Side chains at the interface of a minibinder and an archaeal DUF7479 protein

The most distinctive residue of the target site was an arginine on a strand, offering both a positive charge and a long stem to pack against. Beside it lay a largely nonpolar helical surface rich in alanine. The target was a DUF7479 domain-containing protein from Archaea, and its partner was a minibinder of 77 residues.

Target sequence: MDAKFSDSVKELIGSRGLKLDDVIDVINTAESSKRKINDGSKNLAKKRIGEATIYAVYDNDGNVETAYSHRMVLGDLQKTTDEPDPTNWVCVSCNEKAVVGTVLMTYMGITRSGPAVVCEKCGDAWVEEYLAINTIAAAEGLFEKKKA

Starting binder sequence: QSKPRRKALSFLRNIERKIPIKFDPQFVVGLIEEMDDEDIKEFLRILFSKNKEQGYISEDVEITEEDIELFLKLVRQ

Here is the predicted structure of the unmutated complex.
Amino acid sequence: MDAKFSDSVKELIGSRGLKLDDVIDVINTAESSKRKINDGSKNLAKKRIGEATIYAVYDNDGNVETAYSHRMVLGDLQKTTDEPDPTNWVCVSCNEKAVVGTVLMTYMGITRSGPAVVCEKCGDAWVEEYLAINTIAAAEGLFEKKKA
Amino acid sequence: QSKPRRKALSFLRNIERKIPIKFDPQFVVGLIEEMDDEDIKEFLRILFSKNKEQGYISEDVEITEEDIELFLKLVRQ
């Protein structure tokens, strides 16, 4: 799959300090391994590169919609909800509906439970964009200040 | 969930009903559990700043010091 980036998407990715080559790497790795979630029209893939987990959101034709990252390391699945899940995410490698759950998140020796889209079959988890760029980023910034 | 956690959660959910902020109230309550008051204030200000930066809420939207102090009282009950 050839990843495609509009000028506005390149600007967004750059403003987040991400390299296009890393986003391409995330996509290529996910297409080879099938370790991604899909909602029928979009893919969400992730890869740990350096000290960040980098995510790419792209359609089935390779058009990248967005990319983002967090430094928190995702750990064990803690729980999932039995309530109706409003997401349409499917874990592609497991062919199983992915559901909202909580996973451990660790940064700078601090561990908290946080929400993610999880596959109960393989235990893998994906963090959605709004959470990574807002709440996780705010927590990471605060934890960095206290360590300084 | 304890009673103070439910009140803090309700406060944040009420904010979500009034403005299009994106922060996941349950996660926020969990993250602040061991923070002191000054760290909680700073965290909330950063959350609003990030939501403005991303365009989710207007630059004119502010979390007031009154709102922060009320939230702290709910967390500390």
């Amino acid at each position: 799959m050839d990843a495609k980036f509009s000028d506005s998407v390149k600007e967004l990715i750059g403003s987040r300090g991400l390299k296009l080559d890393d986003v391409i790497d995330v996509i290529n790795t996910a297409e080879s391994s099938k370790r991604k979630i899909n909602d029928g029209s979009k893919n969400l893939a992730k890869k740990r590169i350096g000290e960040a987990t980098i995510y790419a959101v792209y359609d089935n034709d390779g058009n990248v919609e967005t990319a983002y990252s967090h430094r928190m390391v995702l750990g064990d699945l803690q729980k999932t909800t039995d309530e109706p899940d409003p997401t349409n995410w499917v874990c592609v490698s497991c062919n199983e509906k992915a559901v909202v759950g909580t996973v451990l998140m660790t940064y700078m020796g601090i561990t908290r439970s946080g929400p993610a889209v999880v596959c109960e079959k393989c235990g893998d988890a994906w963090v959605e964009e709004y959470l990574a760029i807002n709440t996780i980023a705010a927590a990471e910034g605060l934890f960095e200040k206290k360590k300084a | 969930q304890s009673k103070p956690r439910r009140k803090a959660l309700s406060f944040l959910r009420n904010i979500e009903r009034k403005i299009p902020i994106k922060f996941d109230p349950q996660f926020v309550v969990g993250l602040i559990e061991e923070m002191d008051d000054e760290d909680i204030k700073e965290f909330l200000r950063i959350l609003f700043s990030k939501n403005k930066e991303q365009g989710y809420i207007s630059e004119d939207v502010e979390i007031t010091e009154e709102d922060i102090e009320l939230f702290l009282k709910l967390v500390r009950q």

All structures and binding changes here were computed from predicted interfaces, and none was measured.

In the starting model, Phe27 on the binder's second helix nestled among target Met105, Ser113, Gly114, Pro115, Leu131, Thr135 and Ile136. Leu31 and Glu34 of the same helix met the target's arginine, Arg112. The binder's third helix ran along the target from Ile133 to Lys146, while the backbone of binder loop residues Lys22 and Phe23 hydrogen-bonded to target Asn134 and Thr135. Each step made two mutations in the baseline, the best design so far, so each outcome belonged to the pair.

1. The predicted outcome of Phe23→Leu with Leu31→Tyr was a large loss of binding. In the binder's loop, Leu23 held no lasting contact, and the backbone hydrogen bonds to target Asn134 and Thr135 both disappeared. On the second helix, Tyr31 kept leucine's contacts with target Arg112 and Ala139 and also reached Met72 and Phe143. The wider reach of the ring apparently could not make up for a loosened loop.

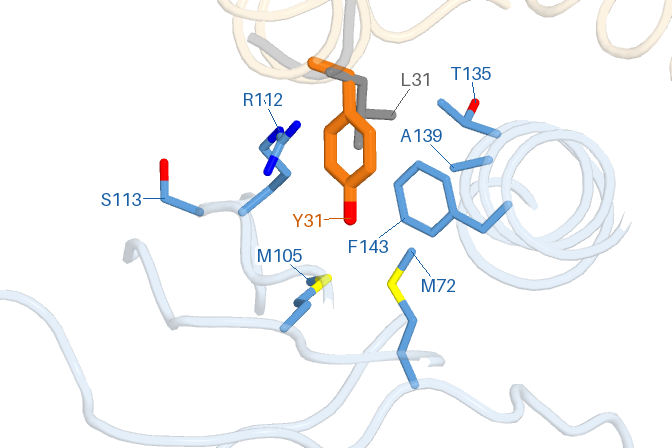
Leu31→Tyr near target Met72, Arg112, Ala139 and Phe143, with the old side chain gray, the new one orange and target residues blue. In every panel, a dashed line is a polar contact in that particular model; a bond that most other predictions lack is treated as absent in the text.

2. The model suggested that Phe23→Ile with Lys50→His left affinity far lower than before. Ile23 preserved the loop's backbone bond to target Thr135. On the third helix, His50 exchanged lysine's packing against target Ala137 for a hydrogen bond to the backbone of Ile133, while binder Gln54 and Tyr56 lost packing nearby. Histidine is shorter than lysine and usually neutral, which may have suited this position poorly.

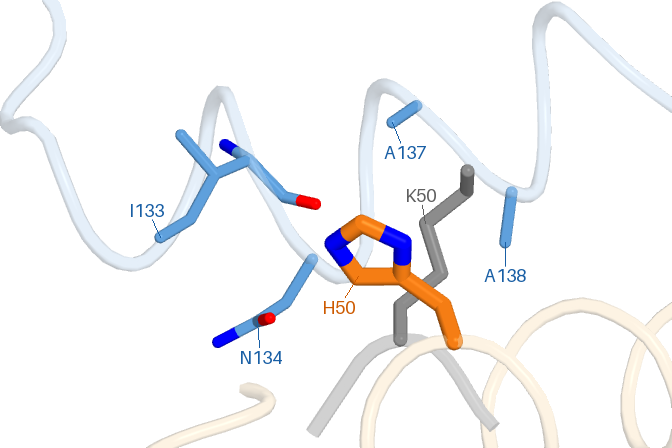
Lys50→His beside target Ile133, Asn134, Ala137 and Ala138.

3. Checked in silico, Leu31→Asp with Phe43→Tyr looked like a major downgrade. Asp31 gave up leucine's hold on target Arg112 and Ala139, even though its charge might have attracted the arginine. Tyr43, on the third helix, stayed against target Ala138 and Ala139 and added a hydrogen bond to the Thr135 backbone. The binder shifted, gaining contacts through Val29 and Gly30 but losing those of Lys22 and Phe23. The cost of burying a carboxylate was one plausible cause.

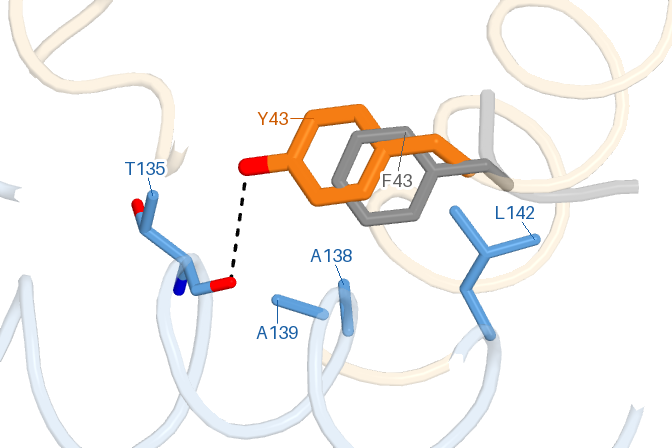
Phe43→Tyr with target Thr135, Ala138, Ala139 and Leu142.

4. What Leu47→Glu and Asn51→Thr produced was much weaker predicted binding. Both sat on the third helix. Glu47 hydrogen-bonded to target Thr135 but lost leucine's contact with Ala138. Where Asn51 had only grazed target Asn134, Thr51 bonded to it through the backbone and also lay against Tyr130. Binder Lys22 and Phe23 meanwhile lost their bonds to those same Asn134 and Thr135 residues, so the new polar contacts may simply have displaced old ones.

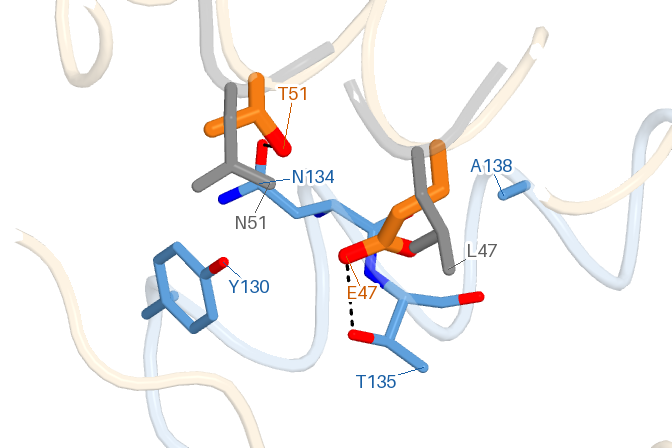
Leu47→Glu and Asn51→Thr facing target Tyr130, Asn134, Thr135 and Ala138.

5. Grafting Leu31→Tyr and Lys50→Tyr onto the baseline greatly loosened its modelled grip. Leucine had rested on target Arg112 and Ala139, and lysine on Ala137. With bulky rings at both positions, the binder could not be placed reliably, leaving no new contacts to interpret. Tyr31 had now fared badly with two different partners, which hinted that it was a poor fit.

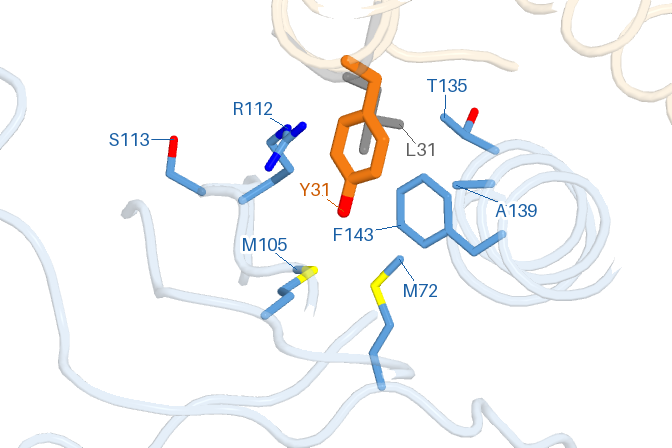
Leu31→Tyr among target Met72, Met105, Arg112, Ala139 and Phe143.

6. The computed outcome of Gly30→Pro with Tyr56→Phe was a large loss of binding. Phe56, in the loop after the third helix, retained contact with target Ile133 and Asn134 and added Tyr130. Pro30 lost glycine's faint contact with target Arg112, binder Phe27 parted from target Ser113, and the backbone bonds of binder Lys22 and Phe23 broke. Proline lacks the amide hydrogen that a helix uses, so it may have distorted the second helix.

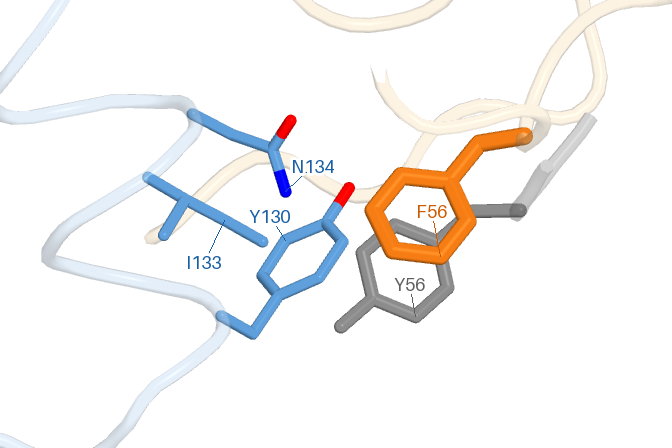
Tyr56→Phe next to target Tyr130, Ile133 and Asn134.

7. According to the model, Lys22→His with Leu31→Gln left affinity far below the baseline's. Lys22 had lain against target Tyr130 and bonded through its backbone to Asn134, while Leu31 had covered target Arg112 and Ala139. No dependable arrangement of the complex emerged. Glutamine is close to leucine in size, so its polar amide was a possible liability, although the loop mutation could also have contributed.

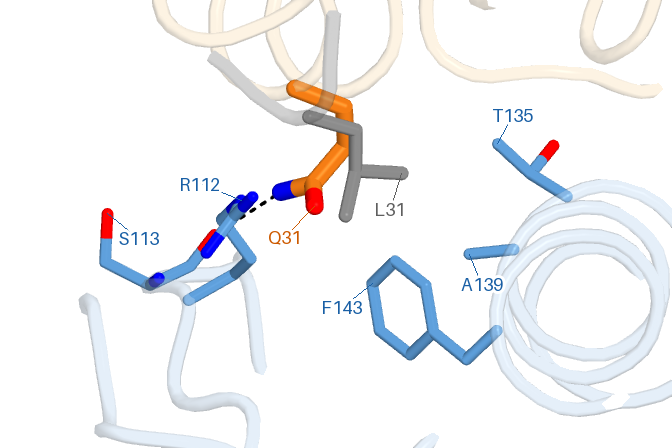
Leu31→Gln with target Arg112, Ser113, Thr135, Ala139 and Phe143.

8. In silico, Leu31→Gln with Asp39→Trp looked like a severe downgrade. Asp39, early in the third helix, had formed a salt bridge with target Lys146, which an uncharged indole cannot reproduce. Again the binder found no trustworthy position. The repeat result cast more suspicion on glutamine in leucine's nonpolar seat, without isolating it.

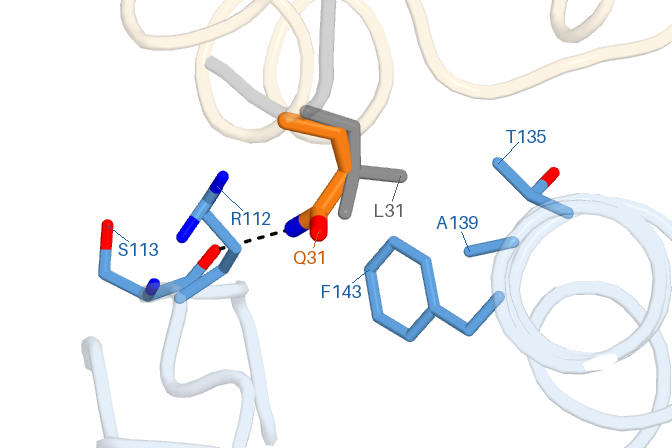
Leu31→Gln in the neighbourhood of target Arg112, Ala139 and Phe143.

9. What Leu47→Thr and Tyr56→Leu produced in the model was much weaker binding. Leu47 had fitted against target Asn134, Thr135 and Ala138, whereas the smaller threonine only brushed Asn134 and Ala138. Leu56 kept target Ile133 but lost Asn134, as did the backbone of binder Lys22. Shrinking both side chains probably left this part of the target less well covered.

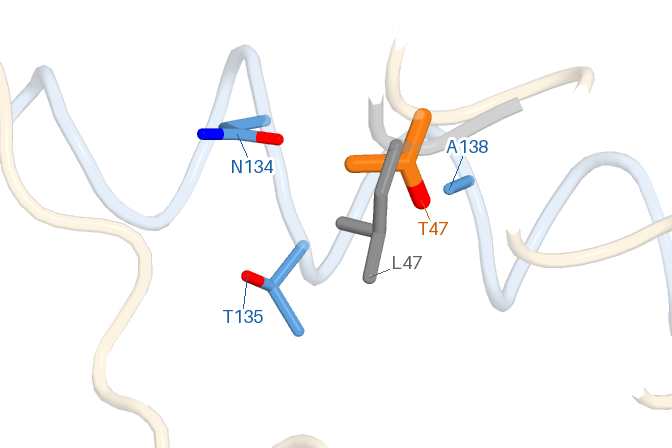
Leu47→Thr opposite target Asn134, Thr135 and Ala138.

10. Introducing Phe23→His and Gly30→Asp loosened the baseline's predicted grip. His23 made only glancing contact with target Tyr130, and the loop's backbone bonds to target Asn134 and Thr135 were gone. Asp30 engaged target Arg112 no more than glycine had, so no salt bridge arose in compensation. The starting design was still the baseline.

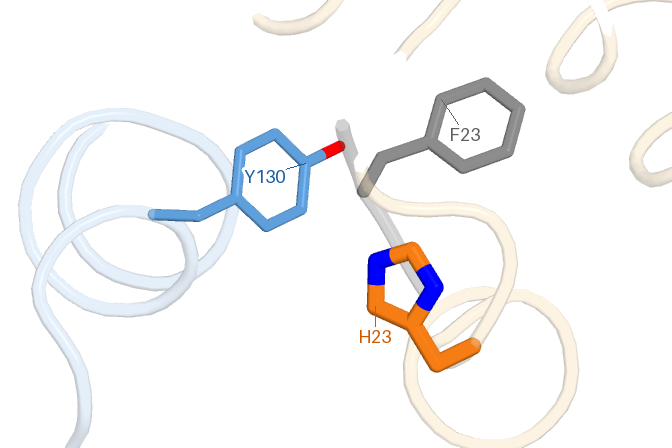
Phe23→His near target Tyr130, with the old binder laid onto the new pose.

11. The predicted outcome of Gly30→Ala with Leu47→Ile was a gain in binding. Ala30 turned a marginal contact with target Arg112 into a backbone hydrogen bond. Further along the helix, binder Glu33 gained a salt bridge to that arginine, and Glu34 settled against target Ile110 and Arg112. Alanine favors helices more than glycine does and may have steadied this segment. Ile47 remained nonpolar but touched the target more lightly than leucine, and binder Lys22 and Tyr56 lost contacts with target Asn134. Both mutations entered the baseline.

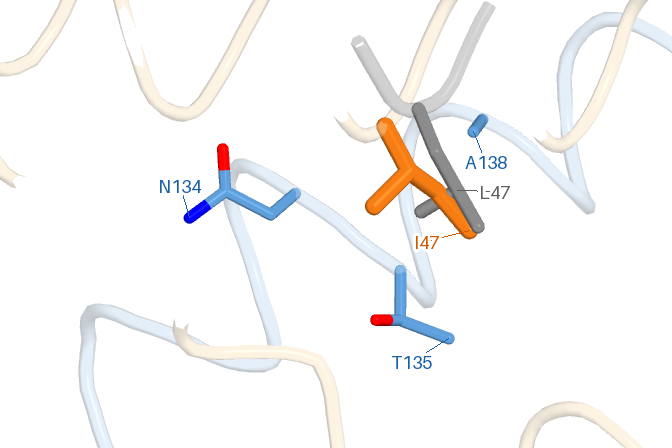
Leu47→Ile opposite target Asn134, Thr135 and Ala138.

12. The model suggested that Phe27→Leu with Met35→Ser left affinity far lower than that of the new baseline. Phe27 had spanned the target's strand and helix surfaces, from Met105 and Pro115 to Leu131 and Ile136. Met35, in the loop after the second helix, had leaned on target Leu142. The mutant could not be positioned with confidence, plausibly because both replacements removed nonpolar bulk.

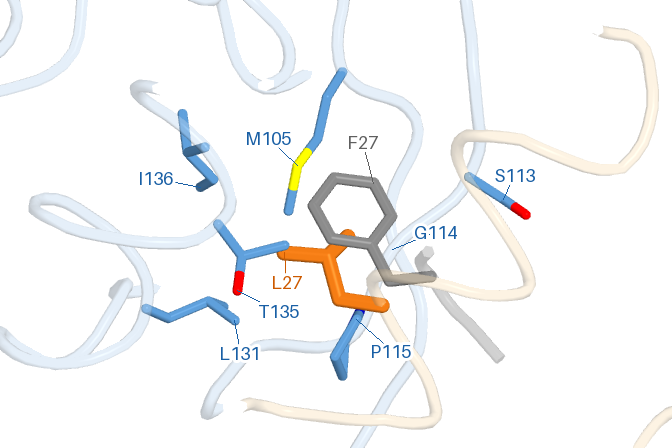
Phe27→Leu among target Met105, Pro115, Leu131, Thr135 and Ile136.

13. Checked computationally, Phe27→Leu with Ile47→Asn looked like a steep downgrade. Asparagine put a polar group where isoleucine had skimmed target Thr135 and Ala138, and no reliable complex was obtained. Two such results with Leu27 suggested that its pocket preferred a broad aromatic ring, although each came with a second mutation.

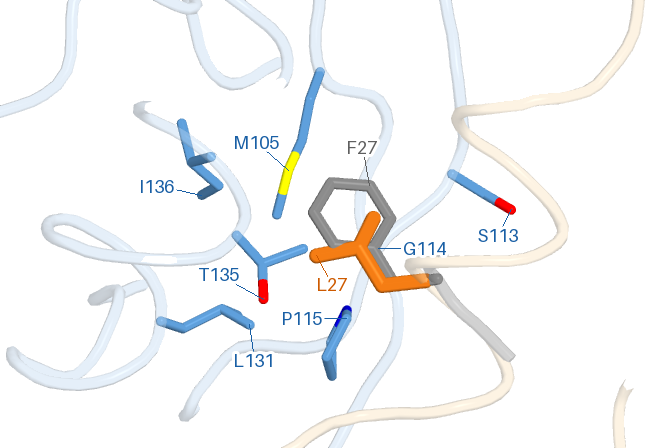
Phe27→Leu with target Met105, Ser113, Gly114, Pro115 and Leu131.

14. What Leu31→Lys and Lys50→Gln produced was far weaker computed binding. In this baseline, Leu31 contacted target Arg112, Ala139 and Phe143, and Lys50 stretched over target Asn134, Ala137 and Ala138. The mutant's placement was too uncertain to read. On chemical grounds, Lys31 would have brought a positive charge into a nonpolar patch beside an arginine, a likely penalty.

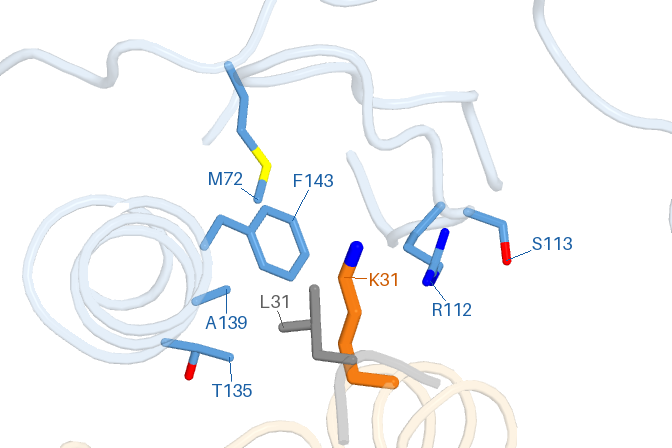
Leu31→Lys near target Met72, Arg112, Ala139 and Phe143.

15. Grafting Ala30→Asp and Glu42→Ile onto the baseline loosened its modelled grip. Asp30 lost alanine's backbone bond to target Arg112 and hardly met that residue. On the third helix, Ile42 rested on target Leu142 just as glutamate had, adding no new partner. As in step 10, aspartate formed no salt bridge, and its low helix propensity may have counted against it.

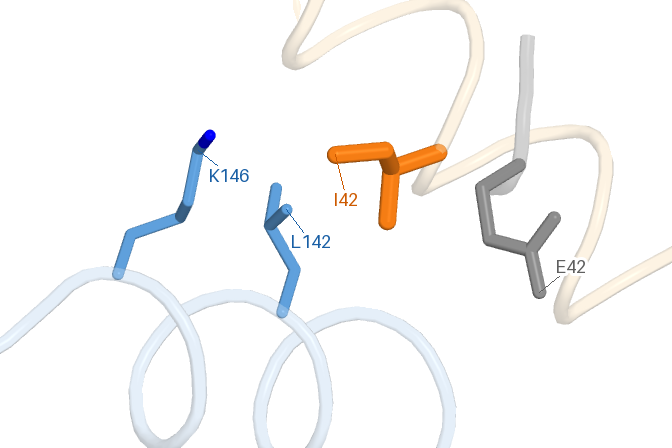
Glu42→Ile beside target Leu142 and Lys146.

16. The computed outcome of Ile46→Gln with Lys50→Arg was a gain in binding. Arg50 kept lysine's packing across target Asn134, Ala137 and Ala138 and added a hydrogen bond to the backbone of Ile133. One helical turn away, Gln46 retained only a trace of isoleucine's contact with target Ala138. The contacts pointed toward arginine, with its long stem and hydrogen-bonding tip, but the two effects were not separated. Both mutations were carried forward.

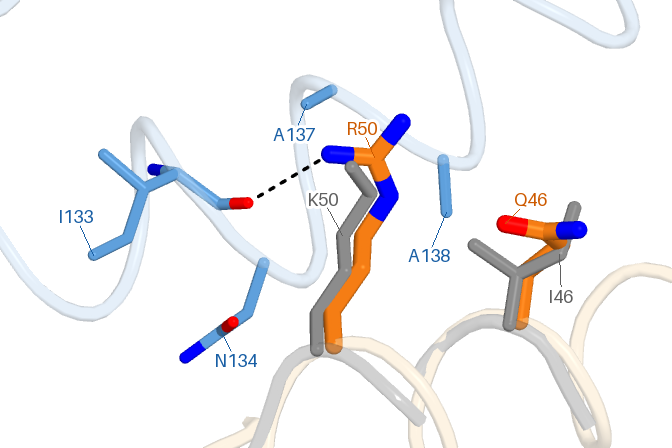
Lys50→Arg and Ile46→Gln with target Ile133, Asn134, Ala137 and Ala138.

17. The model indicated that Asp39→Ser with Arg50→Gln left affinity lower than before. Ser39 replaced the salt bridge to target Lys146 with a hydrogen bond. The shorter Gln50 lost the bond to the target's Ile133 backbone and only grazed the helix. Binder Glu33 also traded its salt bridge with target Arg112 for a backbone bond, and Glu34 lost packing, so the cost may have been spread across the interface.

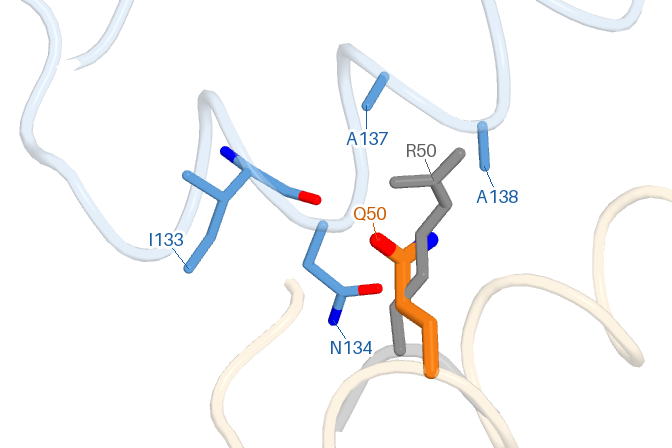
Arg50→Gln alongside target Ile133, Asn134, Ala137 and Ala138.

18. Checked in silico, Asn51→Thr with Gln54→Trp looked like a major downgrade. Near the end of the third helix, Thr51 was as loosely engaged with target Asn134 as asparagine had been, while Trp54 kept target Ile133 and added Asn134. Binder Ile47 gained contact with target Thr135, and binder Tyr56 left target Tyr130. These modest changes did not explain so large a loss.

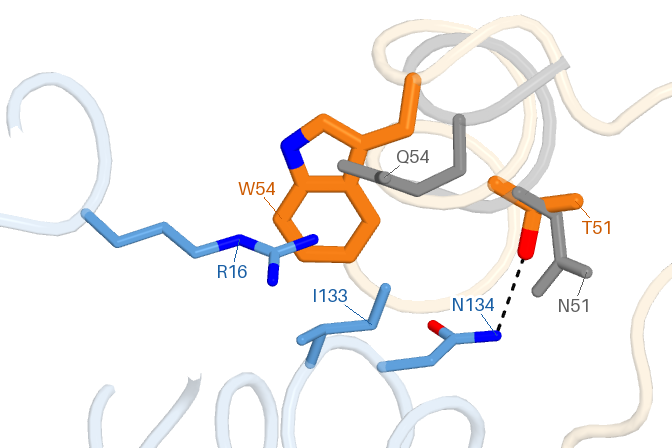
Gln54→Trp and Asn51→Thr near target Arg16, Ile133 and Asn134.

The best design overall was the baseline from step 16, carrying Gly30→Ala, Ile46→Gln, Leu47→Ile and Lys50→Arg. It was predicted to bind better than the starting design, and its interface was modelled with confidence.

Final binder sequence: QSKPRRKALSFLRNIERKIPIKFDPQFVVALIEEMDDEDIKEFLRQIFSRNKEQGYISEDVEITEEDIELFLKLVRQ

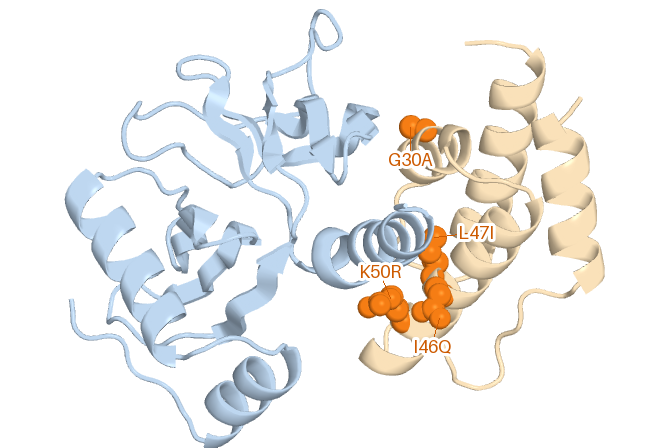
The whole final complex, with the target pale blue, the binder pale orange and the side chains that differ from the start as orange spheres.

The predictions favored a nonpolar centre on the binder's second helix: an aromatic Phe27 in the pocket around target Pro115, and an aliphatic Leu31 against target Arg112, Ala139 and Phe143. Binder Met35 and Phe43 extended this surface over target Leu142. Target Arg112 was best served by a small, helix-forming Ala30 together with acidic Glu33 and Glu34.

On the third helix, the predictions favored an acid at position 39 for target Lys146, a nonpolar side chain at 47, and a long, basic one at 50, ideally arginine reaching the target's Ile133 backbone, here accompanied by Gln46. In the binder's loops they favored keeping Phe23, with its backbone bond to target Thr135, and Tyr56.

Since every mutation came paired, the clearest warnings were those that recurred: leucine at binder position 27, polar, charged or bulky residues at 31, aspartate at 30, polar residues at 47, and replacements for Phe23. Proline at 30 was also suspect. Added contacts alone were a poor guide, because several designs gained them and were still predicted to bind much more weakly.